Interviewer: What is the target, and what are we starting from?

Designer: It is an archease-like protein from Parabasalia, and the chain may be one domain of it. Archeases are best known as helpers of an RNA ligase. The binder is a minibinder, a small helical protein.

Target: MYTEAKWEFIDHPADIQLHAWGPQPDVTLEQLGKAFFEVMFETDNFKEETTHSISVKGKDAQNLLYNFLDEWLYVFDAEDFVATRIKVTKCDFVNLEIEATGYGELFDMKKHADFRRTEVKAITYASMKVDTTPGASEFYVILDL

Starting binder: RSLEEIAEDELRRVAASNPDFRNIEFTPEDIEEFRRLVRRRGAGVDEALFLRFLRHLERRKNQ

Backbone model:
């Protein structure tokens, strides 16, 4: 029987925060995309056997970054595609467009079961930072797991 | 009823209940893509997957 009203925080699994930086936005996006796939898989054990390209637009810089990662998440959902390397072929934070090609292979339980890490449920806007400053590009994104 | 048919009904309920997706219209191709997604994910089919599909579909229709 409770004799008084109380509250607490209960520890829960877990967000992860991705942090990528670089000399310009395109190579910083490439690192962010690599970090995204590294959450789900140990990608050193995946080969560059196939490619998958994405094209996204955004309403603003944060929505553009959100859509860049969320489209890679969808490509994994739909095709089992895991990129080990990403090349950004268009990076336009003025007109809010990104095009990129991922190099990797399809997840195969027989080959890759031991290289799984964790599932990503969603990209979030929580604490998102999009800094495209020349010479010092920097992105922060929290993923919901 | 099949898993795909059950999941399609749930997709439509999730879309109708979310202001971001209430007006989305599914083509036959969209539904086949969704059914293929359900077959691939099997035990991983949940509301989070439906929302990821809906976000992808909205992006495609707005580009």
């Amino acid at each position: 029987m409770y004799t008084e009203a109380k509250w607490e925080f209960i520890d829960h699994p877990a967000d992860i925060q991705l942090h990528a930086w670089g000399p310009q936005p395109d190579v910083t996006l490439e690192q962010l995309g690599k970090a995204f796939f590294e959450v789900m898989f140990e990608t050193d054990n995946f080969k560059e056997e196939t490619t998958h390209s994405i094209s996204v637009k955004g309403k603003d810089a944060q929505n553009l970054l959100y859509n860049f990662l969320d489209e890679w998440l969808y490509v994994f959902d739909a095709e089992d595609f895991v990129a080990t390397r990403i090349k950004v072929t268009k990076c336009d934070f003025v007109n809010l467009e990104i095009e990129a090609t991922g190099y990797g292979e399809l997840f195969d339980m027989k080959k890759h079961a031991d290289f799984r890490r964790t599932e990503v449920k969603a990209i979030t806007y929580a604490s998102m930072k999009v800094d495209t400053t020349p010479g010092a590009s920097e992105f922060y994104v929290i993923l919901d797991l | 009823r099949s898993l795909e048919e059950i999941a399609e009904d749930e997709l439509r309920r999730v879309a109708a209940s979310n202001p971001d997706f209430r007006n989305i219209e599914f083509t036959p191709e969209d539904i086949e893509e969704f059914r293929r997604l359900v077959r691939r994910r099997g035990a991983g089919v949940d509301e989070a997957l439906f929302l990821r599909f809906l976000r992808h579909l909205e992006r495609r229709k707005n580009q």

Interviewer: Where on the target does the binder sit?

Designer: Mostly on helical surface. Target residues D70, E71 and D77, with D80 in a nearby loop, make it strongly acidic, while Y66, L73 and Y74 add aromatic and greasy surface. Strand residues S55 to K57 and K121 to A122 lie at the edges. The binder answers with its second and third helices, which carry many arginines: R40 and R41 on helix 2, and R52, R55 and R59 on helix 3. Everything here about structure or binding is a structure prediction model's reasonable guess; none of it has been measured.

Interviewer: The first step makes three substitutions in the template: E to T at position 33 and R to Y at position 40, both on helix 2, and R to Y at position 52 on helix 3. Would they strengthen how the binder grips the target?

Designer: No, the predicted grip is far weaker, so the template stays. R40 had a salt bridge with target D80 and a hydrogen bond to the backbone of A78; Y40 only grazes D80. R52 paired with D77, whereas Y52 keeps just a hydrogen bond to it. T33 loses E33's hydrogen bond to Y74. Losing two positive charges over an acidic surface is a likely reason, though the three changes can't be separated.

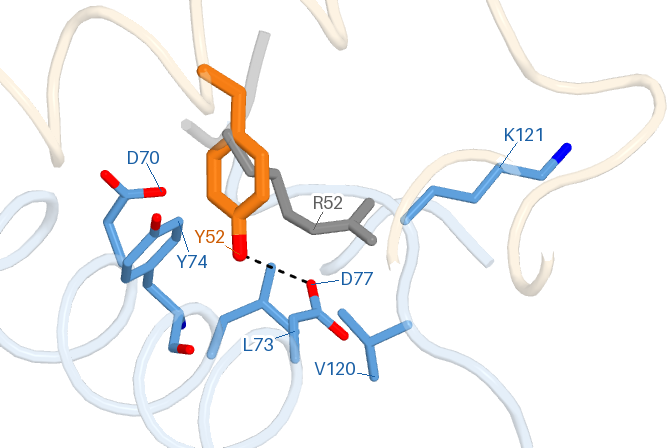
R52Y on the binder, with the old side chain in gray, the new one in orange and target residues including L73, Y74, D77 and K121 in blue. These views use one predicted model apiece and draw its polar contacts as dashes; only those that persist from model to model count as bonds in the text.

Interviewer: Next, R to K at position 40 alone. Is it likely to strengthen binding?

Designer: No, it is probably neutral by prediction, and the template is unchanged. K40 gives up R40's hydrogen bond to the backbone of A78 but still lies against A78, E79 and D80 and keeps the salt bridge with D80. The preserved positive charge probably explains the tie.

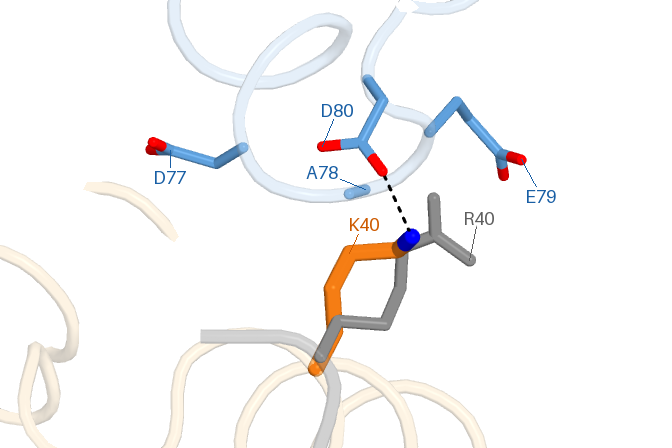
R40K on the binder, beside target residues D77, A78, E79 and D80.

Interviewer: Then E to K at position 33, with R to H at 52 and R to N at 59, both on helix 3. Does this set compromise recognition of the target?

Designer: Yes, the model expects recognition to suffer badly, and the template stays. R52 bridges to D77, and R59 to D70 and E71; neither H nor N is a dependable positive charge, which may be part of the trouble. The model finds no reliable placement for the new side chains, so their contacts can't be read, nor the blame divided.

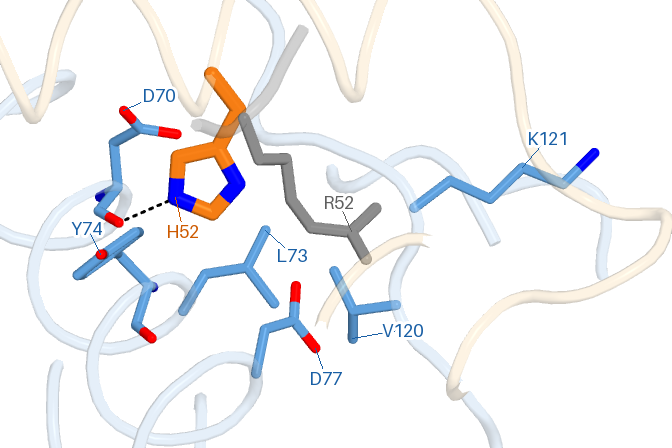
R52H on the binder, near target residues D70, L73, Y74, D77 and K121.

Interviewer: Back to position 40 on its own, now R to E. Would that strengthen the grip?

Designer: No, it is predicted to weaken it greatly, and the template holds. R40 offers a positive charge to D80. E40 brings a negative one to the same acidic spot, so repulsion is the likely cause. The model can't settle where E40 goes, but as a lone substitution it does carry the whole loss.

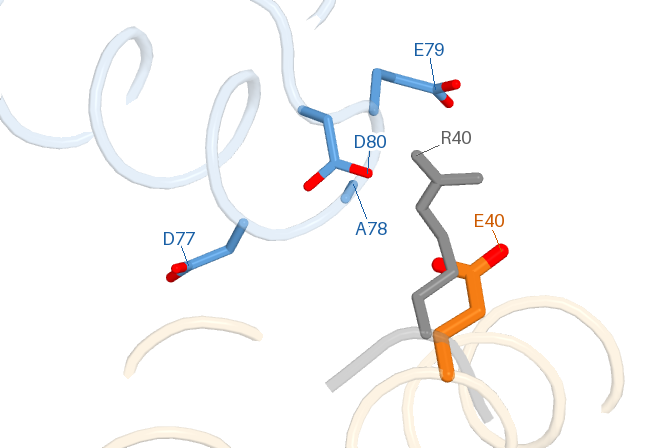
R40E on the binder, beside target residues D77, A78, E79 and D80.

Interviewer: The next step combines E to L at position 33 with F to L at 53 and R to S at 59, on helix 3. Is it likely to strengthen binding?

Designer: No, it probably weakens it a great deal, according to the model, so the template stays. F53 rests on target Y74, ring near ring, and L53 has no ring to offer. S59 is short and uncharged where R59 paired with D70 and E71. Either loss could matter, but the new side chains have no trustworthy position and the step can't rank them.

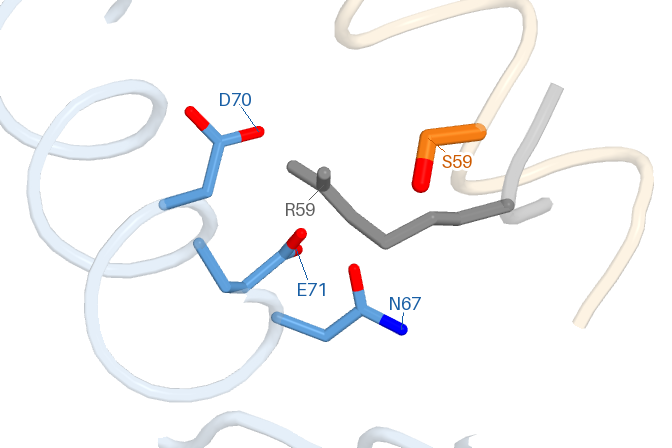
R59S on the binder, beside target residues N67, D70 and E71.

Interviewer: Now I to M at position 24, in a loop, R to Y at 41 on helix 2, and R to F at 59. Does that compromise recognition?

Designer: Yes, and severely, in the model's estimate; the template is kept. I24 had no steady contact with the target. R41 held a salt bridge with D80, and R59 its bridges to D70 and E71, so two positive charges leave an acidic surface together. That is a plausible reason, but the new side chains are poorly defined and the effects stay tangled.

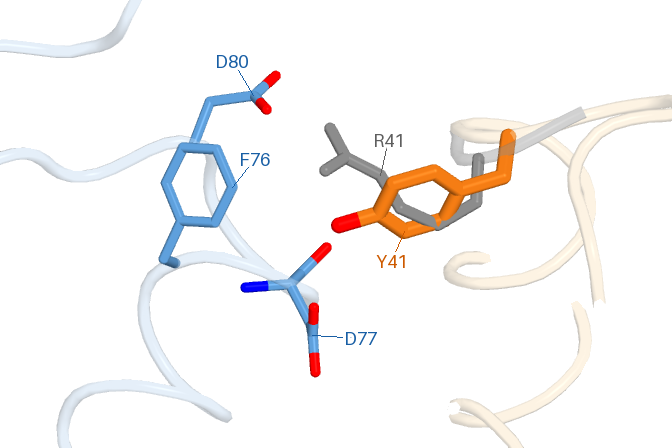
R41Y on the binder, laid onto the earlier design's pose, near target residues F76, D77 and D80.

Interviewer: What about E to D at position 33, R to Y at 52 and Q to K at 63, in the loop after helix 3? Would they strengthen the grip?

Designer: No, a much weaker grip is predicted, and the template remains. E33 bonded to Y74, R52 bridged to D77 and lay on L73, and Q63 made only slight contact with strand residues S55 to K57. Losing the charge of R52 is a reasonable suspect. It is only a suspect, since the model gives no firm placement for any of the three replacements.

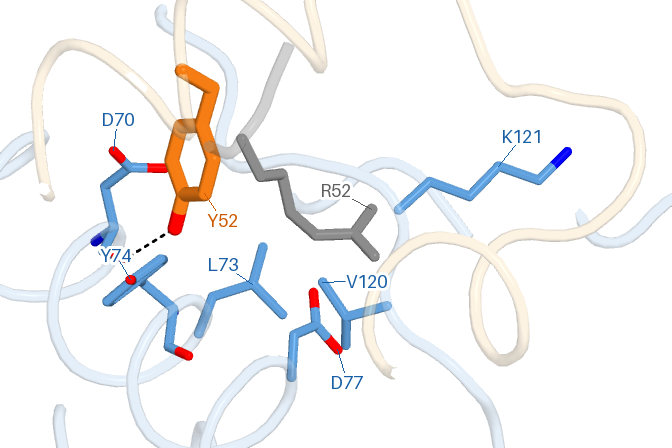
R52Y on the binder, near target residues D70, L73, Y74, D77 and K121.

Interviewer: Three substitutions on helix 3 follow: L to H at position 49, R to W at 55 and R to L at 59. Is this likely to strengthen binding?

Designer: No, it probably weakens it heavily, the model suggests, and the template stands. L49 sat against D77. R55 held a salt bridge with D70 and a hydrogen bond to Y66, and R59 bridged to D70 and E71. W and L carry no charge to answer those acids, which may explain the drop. The new arrangement is too uncertain to say more.

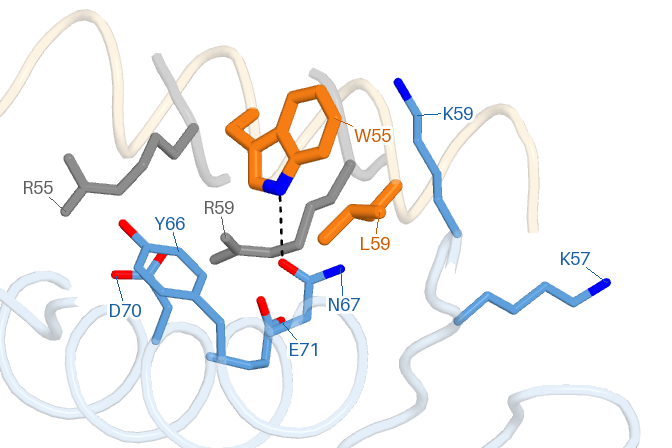
R55W and R59L on the binder, near target residues Y66, N67, D70 and E71.

Interviewer: A single substitution next: A to Q at position 48, on helix 3. Does it compromise recognition?

Designer: No, recognition is predicted to be unaffected, so the template doesn't change. A48 makes only slight contact with target K121. Q48 is longer and also reaches A122, but just as lightly. A contact that faint probably counts for little either way.

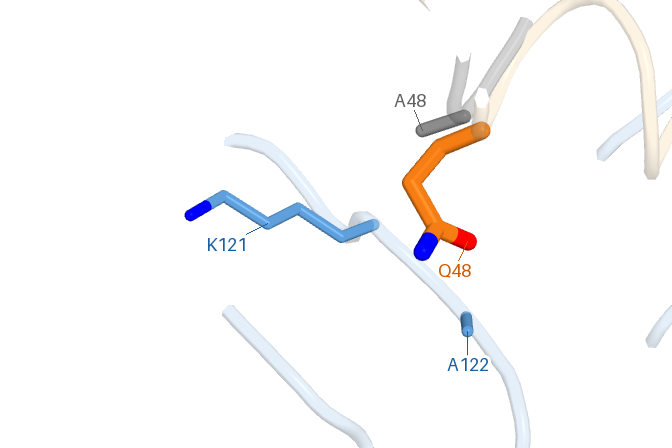
A48Q on the binder, beside target residues K121 and A122.

Interviewer: Now that same A to Q at position 48 together with R to K at 40 and R to H at 41. Would the set strengthen the grip?

Designer: Yes, the model predicts a stronger one, and all three substitutions enter the template. K40 keeps its salt bridge with D80 and gains a hydrogen bond to the backbone of D77. H41 gives up R41's bridge to D80, but hydrogen-bonds to the backbone of D77 and lies against that residue. Q48 still touches lightly. R40K and A48Q were each neutral alone, so the gain comes from R41H or from the combination; R41H has not been tried by itself.

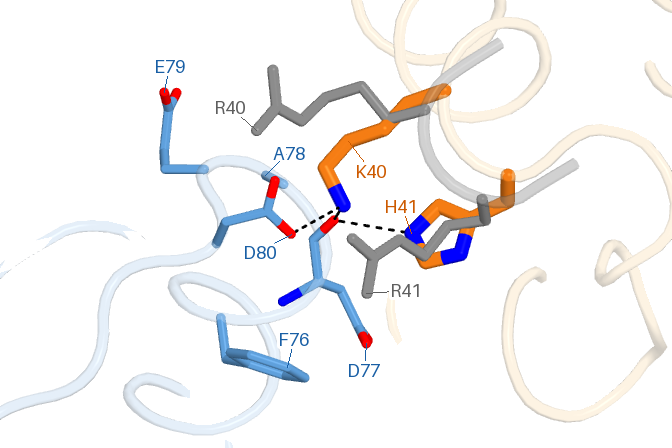
R40K and R41H on the binder, near target residues F76, D77, A78 and D80.

Interviewer: With K40, H41 and Q48 in place, the next step is E to M at position 33, H to N at 41 and H to W at 56, on helix 3. Is it likely to strengthen binding?

Designer: No, it probably weakens it sharply by prediction, so the template keeps its residues. E33 and H56 hydrogen-bond to Y74 and E71 respectively, and H56 also lies on Y74. M and W are poorer partners for polar groups, and W is much bulkier than H. Either could hurt, as could the loss of H41, but the model doesn't place the new side chains with any confidence.

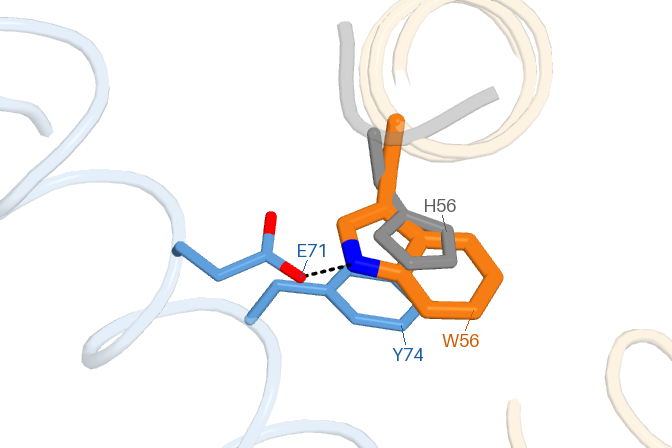
H56W on the binder, beside target residues E71 and Y74.

Interviewer: Position 59 again, this time R to Q alone. Does it compromise recognition?

Designer: No, recognition is predicted to improve, and Q59 joins the template. R59 bridged to D70 and E71. Q59 gives that up, lies against V56 and hydrogen-bonds to the backbone of K57, on the strand at the edge of the site. Meanwhile R52 now also bridges to D70, and N62 forms a backbone hydrogen bond with K57. An uncharged polar side chain plausibly suits the strand, while neighboring arginines still answer the acids.

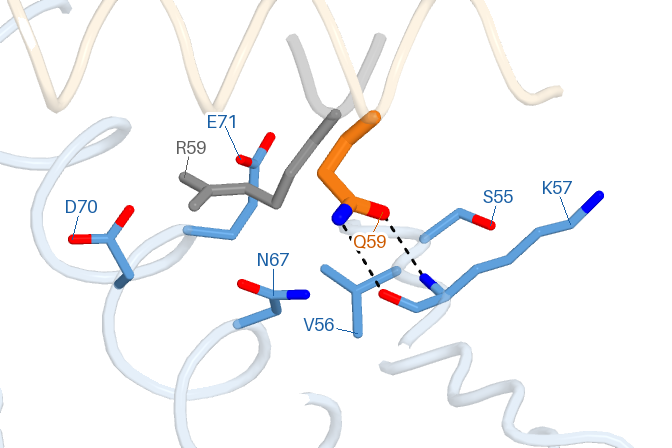
R59Q on the binder, near target residues V56, K57, D70 and E71.

Interviewer: Then S to A at position 17, on helix 1. Would it strengthen the grip?

Designer: No, binding is predicted to stay roughly where it was, and so does the template. Neither S17 nor A17 has a steady contact with the target, which fits the flat result.

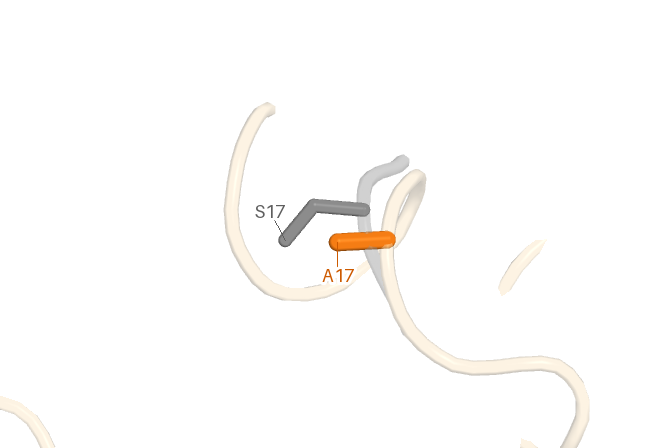
S17A on the binder, with no target residue close enough to be drawn.

Interviewer: Next, F to L at position 34 on helix 2, G to N at 44 in a loop, and R to K at 60 on helix 3. Is that likely to strengthen binding?

Designer: No, probably neutral, the model says, and the template is kept. None of these positions steadily touches the target, before or after. L37 does lose its contact with D77, yet the prediction hardly moves.

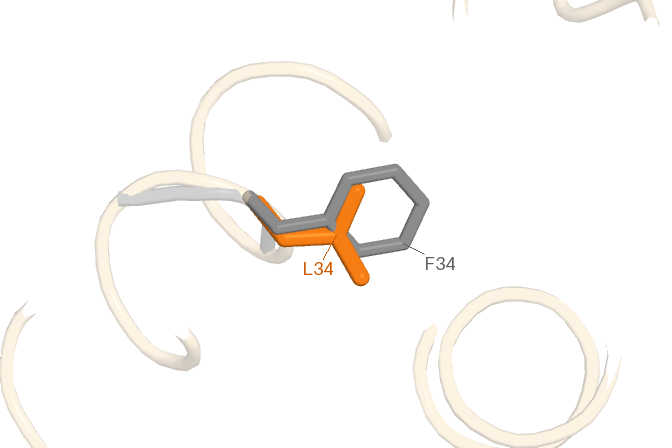
F34L on the binder, with no target residue close enough to be drawn.

Interviewer: And S to T at position 2, near the start of the chain, with S to A at 17 and G to N at 44. Does this compromise recognition?

Designer: No, recognition should be unaffected, as modelled, and the template stays. All three positions lie away from the target, so small changes there have little obvious way to alter the interface.

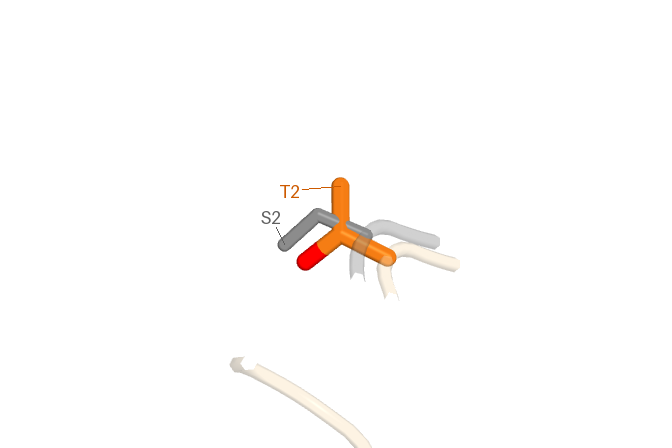
S2T on the binder, with no target residue close enough to be drawn.

Interviewer: Position 59 once more, Q to N. Would it strengthen the grip?

Designer: No, a weaker grip is predicted, so Q59 remains. N59 still lies against V56 and hydrogen-bonds to the backbone of K57, and even adds a bond to the backbone of S55. The contacts therefore don't explain the loss. N has the same amide group on a shorter chain, so length may matter here, but that is a guess.

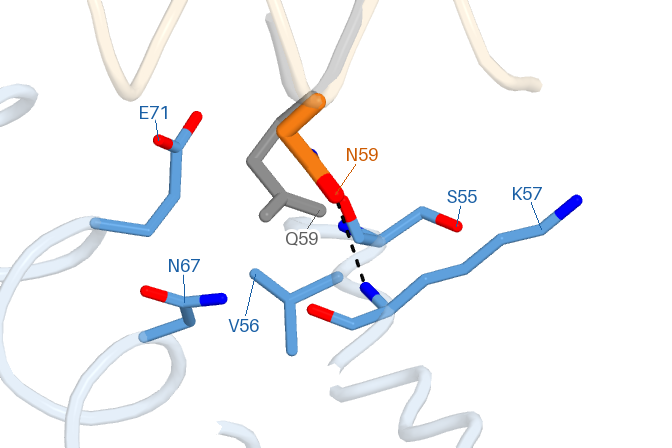
Q59N on the binder, near target residues S55, V56 and K57.

Interviewer: E to D at position 33, alone. Is it likely to strengthen binding?

Designer: No, probably neutral by prediction, and the template keeps E33. The shorter D33 loses the hydrogen bond to Y74 and has no steady contact instead. That bond seems to contribute little in this template.

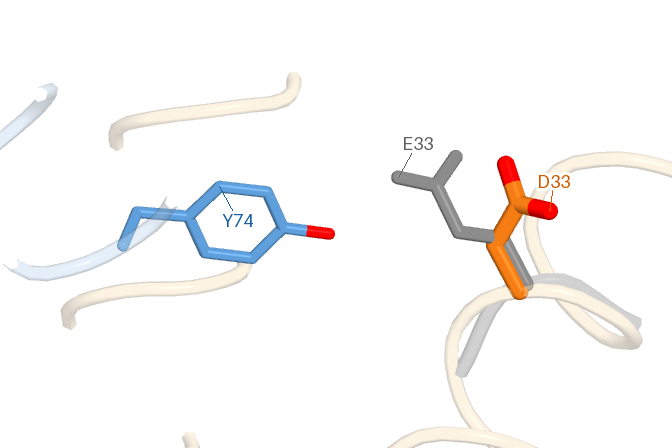
E33D on the binder, beside target residue Y74.

Interviewer: So which design is the overall best?

Designer: The template from the R59Q step, which carries R40K, R41H, A48Q and R59Q. It is predicted to bind far better than the starting design, and the model is confident of its interface.

Final binder: RSLEEIAEDELRRVAASNPDFRNIEFTPEDIEEFRRLVRKHGAGVDEQLFLRFLRHLEQRKNQ

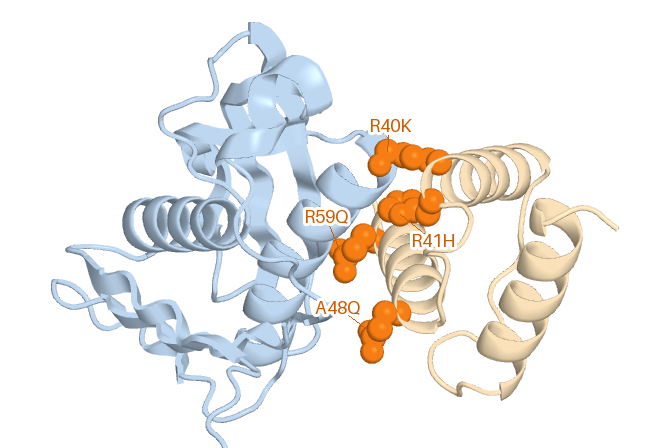
The whole final complex, target in pale blue and binder in pale orange, with the side chains that differ from the start shown as orange spheres.

Interviewer: What does this target want from a binder?

Designer: The predictions favor positive charge placed over the acids, not spread everywhere. Position 40 is the clearest case: R and K do equally well alone beside D80, while E is far worse. R52 and R55 answer D70 and D77, and every set that replaced either one fell sharply, though neither was tested alone.

Position 59 favors a polar, uncharged side chain that meets the strand at V56 and K57. Q beats both R and N in single substitutions; S, L and F appeared only in sets that failed.

Around Y74 and D77, the interface uses F53, H56, L49 and H41. Keeping an aromatic at 53, H at 56 and a greasy residue at 49 is the cautious choice, since their replacements appeared only in failed sets. H41 arrived with a gain it can't claim alone.

E33 can become D at no predicted cost, so its bond to Y74 looks dispensable. Positions 2, 17, 34, 44 and 60 tolerated the mild changes tried. What to avoid is negative charge facing D80, and stripping several arginines from the acidic surface at once.